# Design review: a minibinder for an Aphanomyces acylphosphatase-like protein

The target is an acylphosphatase-like domain-containing protein from Aphanomyces.

Target sequence: MASDAMEVVVLRLDHLKDRPSYVSTLRTWIQETKLNGRLVSRSNLHLVVVEGASEAIDKLLNKFETEPIDTNARNERCVDRFYDVVGRETREVAKLKPGFTDMQLLNDAMMESLIVKEWGMPKDWLESARATERTKRFAAWKEQAKLARKQNRRRTAQERDETKQKNQSAKRQKVDKADNSEAET

Starting binder sequence: MKYEVIPANPEKSLSEIPSVNQKEFKRKAEKLFKEADKIAKKEGLKELGQYLEVDGKLFEARYKR

This is the structural model for those sequences.
């Protein structure tokens, strides 16, 4: 199988809390994998477009899964992988200039002109990325956090009931079981 | 420090720059430079890219502080 074909991948990032730090790490990853890329932003839409060998793209995606790049609400570096793969396809001719540049666009029409017209990607990819306010990965993370809070409230209520039951038993002066549970050894 | 404008696609030659309306090219490039400088200072960036379109052709502008 020939390995001369290159690929392009588009990633949708979530909100960027610390853009300079994110960009610095991303530039390093793109340089290390010998890819070409652009981070293209308009308002809250952040797309990373990467072009190069399929194996290099796989390495970059693995870095997104395993290495810290984002900054959480507590201003800590984290590995919360709030990105979605919007699309990936093979191409015969490179469309990106070498290197990595952080690009900020003046308007929404510029995003379409660049992604679809100049770089030749399916319009459906851009439409898919625009369809949601946040990434699918963020939505999943938020749902898990909601479930964890619900479980913590249940545990706290259970602990209150157990304390109440323990106090009720101690008040009736049934000490033989309670004393054993508190006995030192 | 440096502001470079080049065609957005490696298949396109630098000859596209003189082929577009030079008055509009300069006006848009100056506007982008001022905006890039403001954004880079506000966000603490040393480098920033932007795109401009003149006569249906797209150019990549690279700003460096």
């Amino acid at each position: 199988m020939a390995s001369d074909a290159m690929e392009v991948v588009v990633l949708r990032l979530d909100h960027l809390k610390d853009r300079p730090s994110y960009v610095s790490t991303l530039r390093t990853w793109i340089q290390e994998t010998k890819l070409n890329g652009r981070l293209v932003s308009r308002s809250n839409l952040h797309l990373v477009v990467v072009e190069g060998a399929s194996e290099a793209i796989d390495k970059l995606l693995n870095k997104f899964e395993t290495e810290p790049i984002d900054t959480n609400a507590r201003n800590e570096r984290c590995v919360d992988r709030f990105y979605d793969v919007v699309g990936r396809e093979t191409r015969e001719v490179a469309k990106l200039k070498p290197g990595f540049t952080d690009m900020q666009l003046l308007n929404d029409a510029m995003m379409e002109s660049l992604i679809v017209k100049e770089w030749g990607m399916p319009k459906d990819w851009l439409e898919s990325a625009r369809a949601t306010e946040r990434t699918k990965r963020f939505a999943a993370w938020k749902e898990q956090a909601k479930l964890a809070r619900k479980q913590n409230r249940r545990r706290t209520a259970q602990e209150r009931d157990e304390t109440k039951q323990k106090n009720q038993s101690a008040k009736r002066q049934k000490v033989d079981k309670a004393d054993n549970s508190e006995a030192e050894t | 420090m440096k502001y470079e404008v080049i065609p957005a696609n490696p298949e396109k030659s630098l000859s596209e720059i003189p082929s577009v309306n030079q008055k509009e090219f300069k006006r848009k490039a100056e506007k982008l430079f001022k905006e890039a400088d403001k954004i880079a200072k506000k966000e603490g960036l040393k480098e920033l890219g932007q795109y401009l379109e003149v006569d249906g052709k797209l150019f990549e502008a690279r700003y460096k502080r």

All structures and effects on binding described here come from computation, and none has been measured.

## The second and third strands and the neighboring helix

The first variant carries E60Y, on the binder's third strand. In the starting design, which is the initial baseline, E60 forms a salt bridge with target R38 and rests against target M103. The mutation is computed to be unfavorable, and no reliable bound pose emerges. A likely reason is that tyrosine adds bulk while removing the charge that pairs with the arginine.

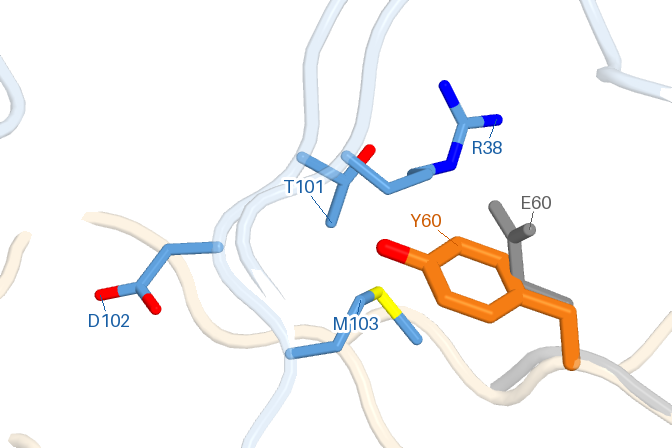
E60Y overlaid on the baseline pose, with the old side chain in gray, the new one in orange, and target R38, T101, D102 and M103 in blue. The close-ups each come from a single predicted structure, whose polar contacts are dashed; some don't hold up in repeat predictions, and the text doesn't count them.

On the binder's second strand, L48K replaces a leucine that lies against target D102 and Q104. This change is computed to be unfavorable, leaving the binder's placement uncertain. Although lysine might be expected to pair with the aspartate, the site seems better served by a compact nonpolar side chain covering the target strand.

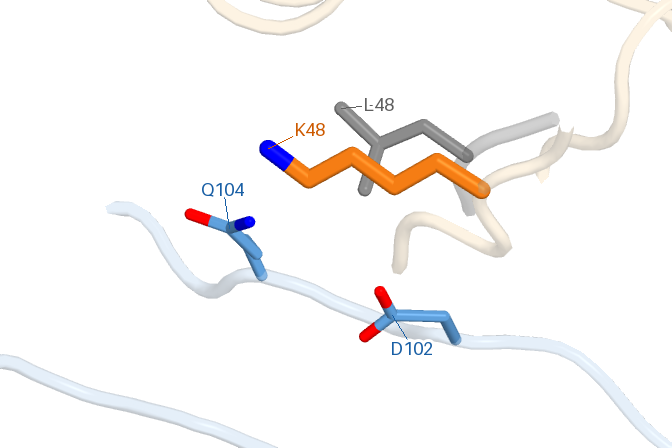
L48K overlaid on the baseline pose, beside target D102 and Q104.

E43W alters the binder's second helix, where the glutamate makes a salt bridge with target R19 and a hydrogen bond to target Q104. The computed effect is unfavorable. With no dependable pose to inspect, one can only infer that the large indole is a poor substitute for a flexible polar group here.

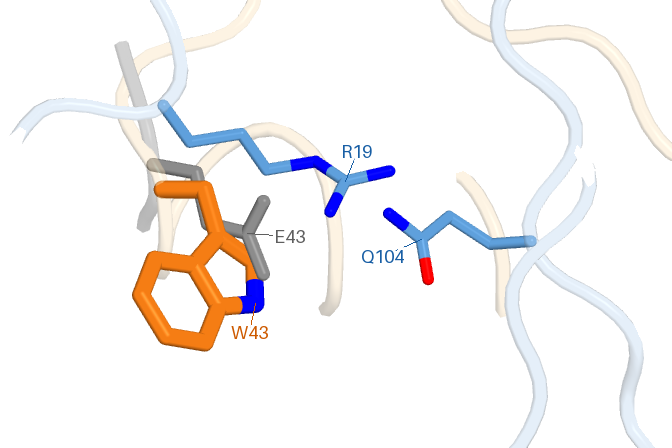
E43W with target R19 and Q104.

The next variant combines G49I and Y51I on the second strand. Binder G49 pairs backbone to backbone with target D102 and Q104, while binder Y51 sits against a hydrophobic patch of target M103, M110, L114 and W119. Together the mutations are computed to be unfavorable, and the complex cannot be modelled with confidence. Isoleucine could crowd the strand pairing at 49 or cover the patch poorly at 51, but this variant cannot separate the two.

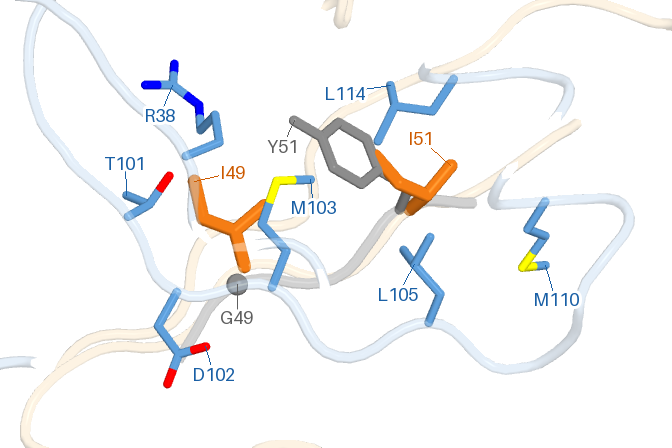
G49I and Y51I among target residues including D102, M103, M110 and L114.

G49A on its own adds just a methyl group to the glycine that pairs with target D102 and Q104. It is computed to be unfavorable, again without a trustworthy pose. The strands probably approach too closely to admit a side chain, which would also fit the isoleucine result. The starting design remains the baseline.

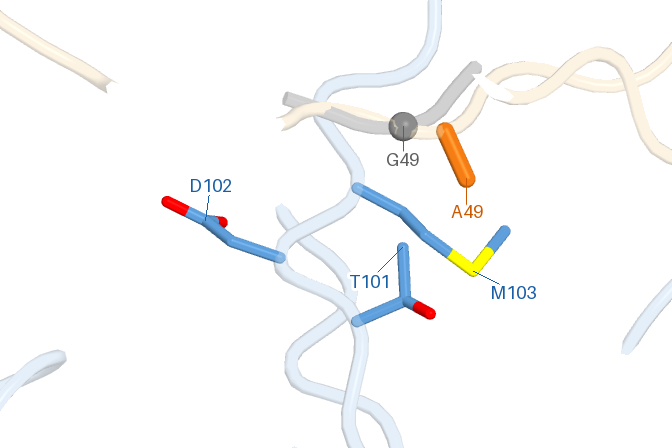
G49A beside target T101, D102 and M103.

## The loop after the first strand and the contacts around target Q104

P10A falls in the loop after the binder's first strand, where proline lies along target K95, L96 and K97. The mutation is computed to be strongly favorable and enters the baseline. A10 keeps those contacts and adds a backbone-to-backbone hydrogen bond with target K95, plausibly because alanine has the amide hydrogen that proline lacks. Its neighbors also engage: binder A8 and K12 gain backbone hydrogen bonds to target W119 and K97, respectively, and binder E11 settles against target K95.

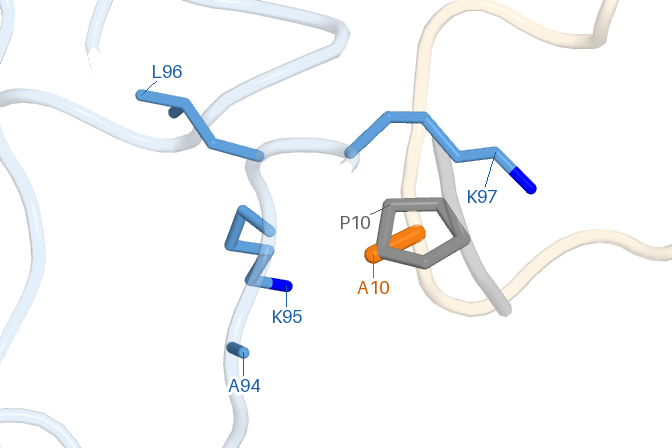
P10A alongside target A94, K95, L96 and K97.

E43Q swaps an acid for an amide in the second helix. In the current baseline, binder E43 hydrogen-bonds to target Q104 but no longer forms a salt bridge with target R19. The result is computed to be favorable, so Q43 is carried forward. Glutamine keeps the hydrogen bond, perhaps while sparing the cost of an unpaired charge at the interface. Elsewhere, binder N9 gains a hydrogen bond and close contact with target E118, and binder E60 leans on target R38, though the link to this mutation is unclear.

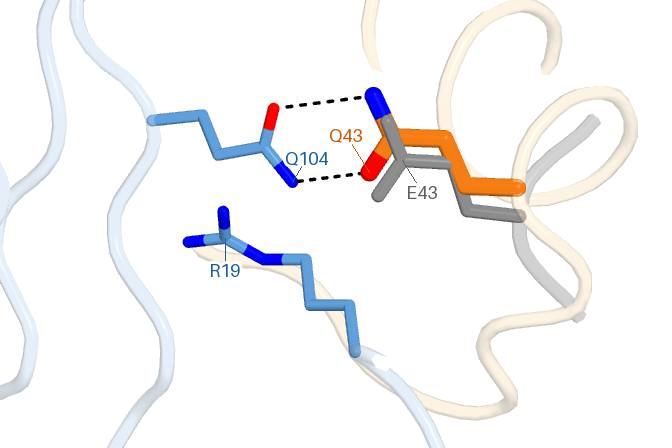
E43Q with target R19 and Q104.

Back in the loop, N9D changes an asparagine that touches target E118 and hydrogen-bonds to both its backbone and its side chain. The substitution is computed to be unfavorable. D9 forms a salt bridge with target K95, but gives up those hydrogen bonds and puts a negative charge near E118. Packing is also lost between binder P7, E11 and E60 and target K97, K95 and R38, respectively. Repulsion and the lost contacts probably outweigh the new ion pair.

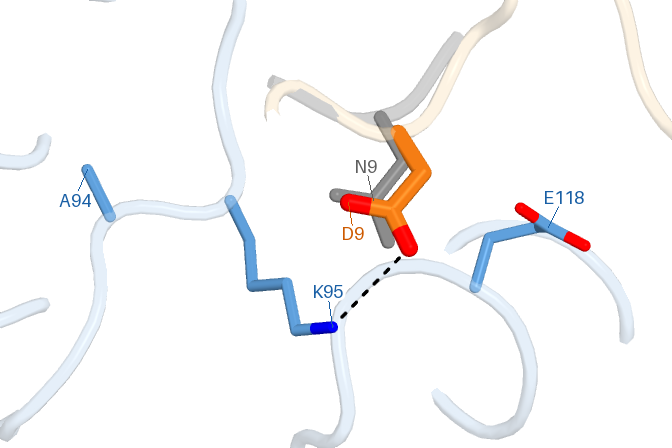
N9D with target A94, K95 and E118.

Q50V concerns a second-strand glutamine that only grazes target M103, Q104 and L106. Its computed effect is unfavorable. Valine brushes M103 and Q104, and binder E35 gains contact with target L106, while binder N9 loses a hydrogen bond and its packing with target E118. The local contacts explain little, and the cost may lie in that loosening of the loop.

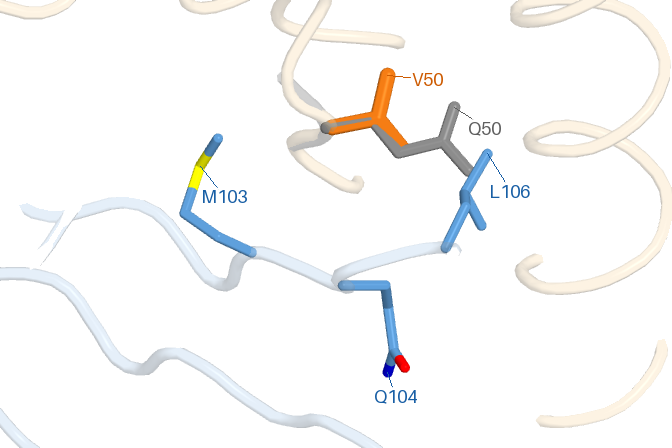
Q50V near target M103, Q104 and L106.

## The hydrophobic patch and its border

Y3R and L52Y arrive together, on the binder's first and second strands, where neither original residue has a consistent contact with the target. The pair is computed to be favorable, and both mutations join the baseline. R3 makes no lasting contact and Y52 just skims target M110. Binder Q50 now rests on target L106, while binder E60 loses its packing against target R38 but keeps the salt bridge. These shifts do not clearly explain the gain, and neither mutation can be credited alone.

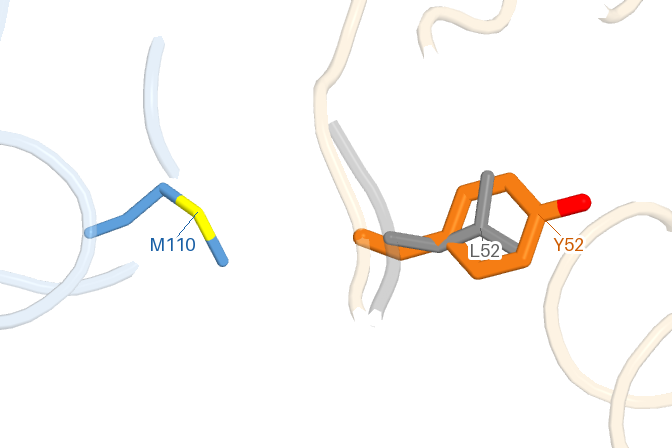
L52Y beside target M110.

Y51W enlarges the binder's aromatic residue that now nestles among target M103, L105, M110, L114 and W119. The larger ring is computed to be unfavorable. It loses W119 while retaining the rest of the patch. Target T101 also gains a hydrogen bond from binder E60 and loses contact with binder R62. Shape seems to matter more than size here, with tyrosine fitting the whole patch better.

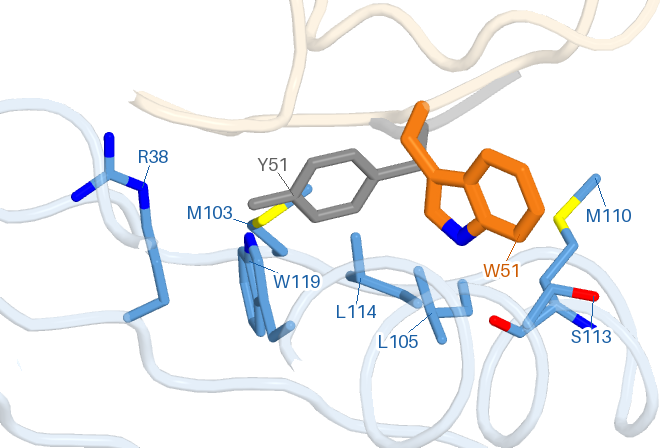
Y51W among target residues including M103, L105, M110, L114 and W119.

Q50I replaces a glutamine that, in this baseline, hydrogen-bonds to the backbone of target Q104 and lies against target L106. The variant is computed to be strongly unfavorable. Isoleucine preserves the L106 contact, but its side chain cannot make the hydrogen bond. Binder Y51 gains a backbone bond with target Q104 yet leaves target M110, and binder N9 loses a hydrogen bond to target E118. Since valine also disturbs N9, a β-branched residue at 50 may shift how the whole binder sits.

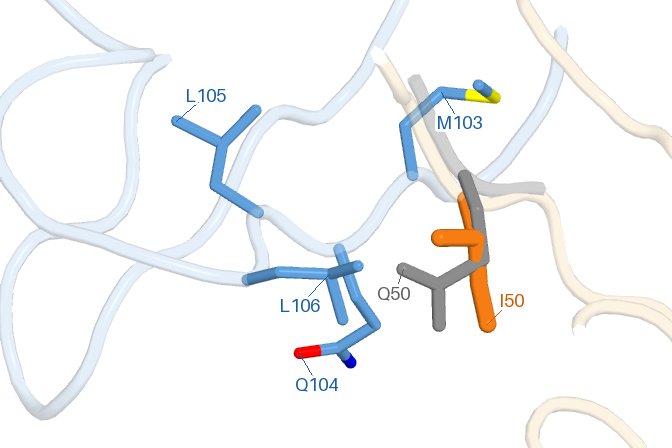
Q50I with target M103, Q104, L105 and L106.

## The flanking loops and polar edges

L45M and R62N make up the next variant. Binder L45, in the loop after the second helix, touches target P20. Binder R62, on the third strand, lies against target T101 and near the like-charged target R38. The combination is computed to be strongly unfavorable. M45 reaches target R19 as well as P20, but N62 hardly meets T101, and binder L48 loses contact with target D102. The lost packing may outweigh any relief of repulsion, although either mutation could be responsible.

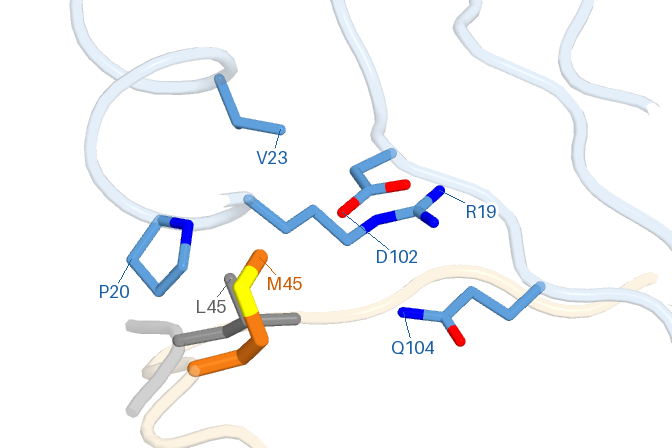
L45M with target R19, P20, V23, D102 and Q104.

N9E puts a longer, acidic side chain in place of the loop asparagine that hydrogen-bonds to target E118. The computed outcome is strongly unfavorable. E9 touches target K95 and E118 and forms a salt bridge with K95, but the hydrogen bonds are gone and like charges sit close together. Binder E11 loses its own salt bridge and packing with K95, and binder P7 parts from target K97. As with aspartate, an acid seems poorly suited beside E118, and here it appears merely to take over E11's partner.

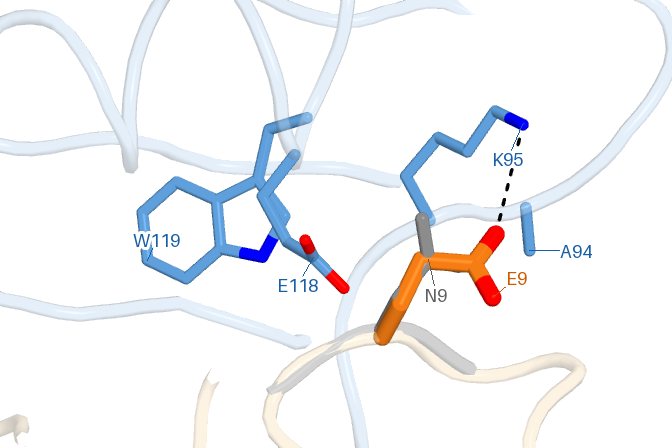
N9E with target A94, K95, E118 and W119.

P7Q and Q43L alter separate parts of the binder: P7, on the first strand, rests against target K97, and Q43, on the second helix, hydrogen-bonds to target Q104. This pairing is computed to be strongly unfavorable and yields no convincing bound arrangement. Leucine cannot supply the side-chain hydrogen bond, and losing proline may loosen the entry to the loop, but their separate contributions are unknown.

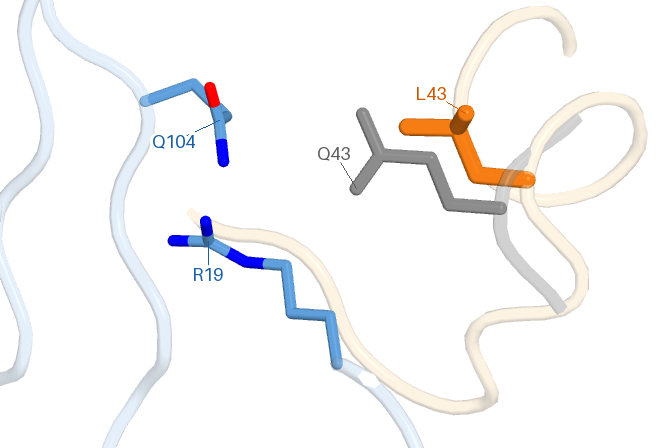
Q43L with target R19 and Q104.

## The interface as a whole

The best design carries P10A, E43Q, Y3R and L52Y, and is computed to be far more favorable than the starting design, with a confidently predicted interface.

Final binder sequence: MKREVIPANAEKSLSEIPSVNQKEFKRKAEKLFKEADKIAKKQGLKELGQYYEVDGKLFEARYKR

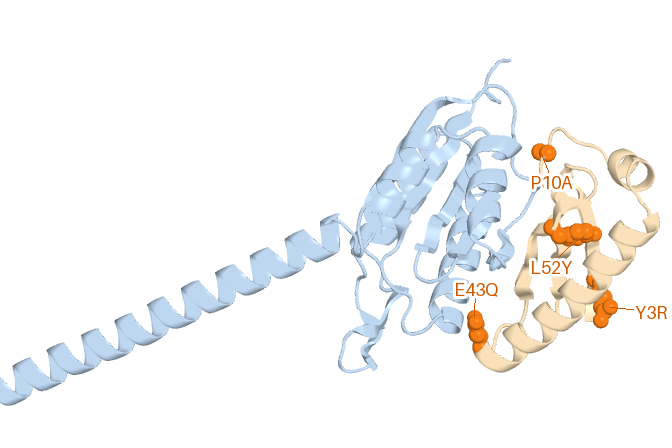
The final complex, with the target in pale blue, the binder in pale orange, and side chains that differ from the start as orange spheres.

The predictions favor a binder whose second strand pairs closely with target D102 and Q104, using leucine at 48, glycine at 49 and glutamine at 50. Tyrosine at binder position 51 covers the hydrophobic patch running from target M103 to W119, supported by binder L58. Around this core, they favor a neutral amide at 43 for target Q104 and an acid at 60 for target R38. Binder L45 with R62, and R3 with Y52, are supported only as pairs.

In the loop after the first strand, the predictions favor an available backbone amide at 10, as alanine provides, to meet target K95, and asparagine at 9 to hydrogen-bond with target E118. Binder E11 and K12 supply salt bridges to those same target residues. The changes predicted to weaken binding, and so best avoided, are an acid at 9, proline at 10, lysine at 48, a side chain at 49, β-branched nonpolar residues at 50, tryptophan at 43 or 51, and tyrosine at 60.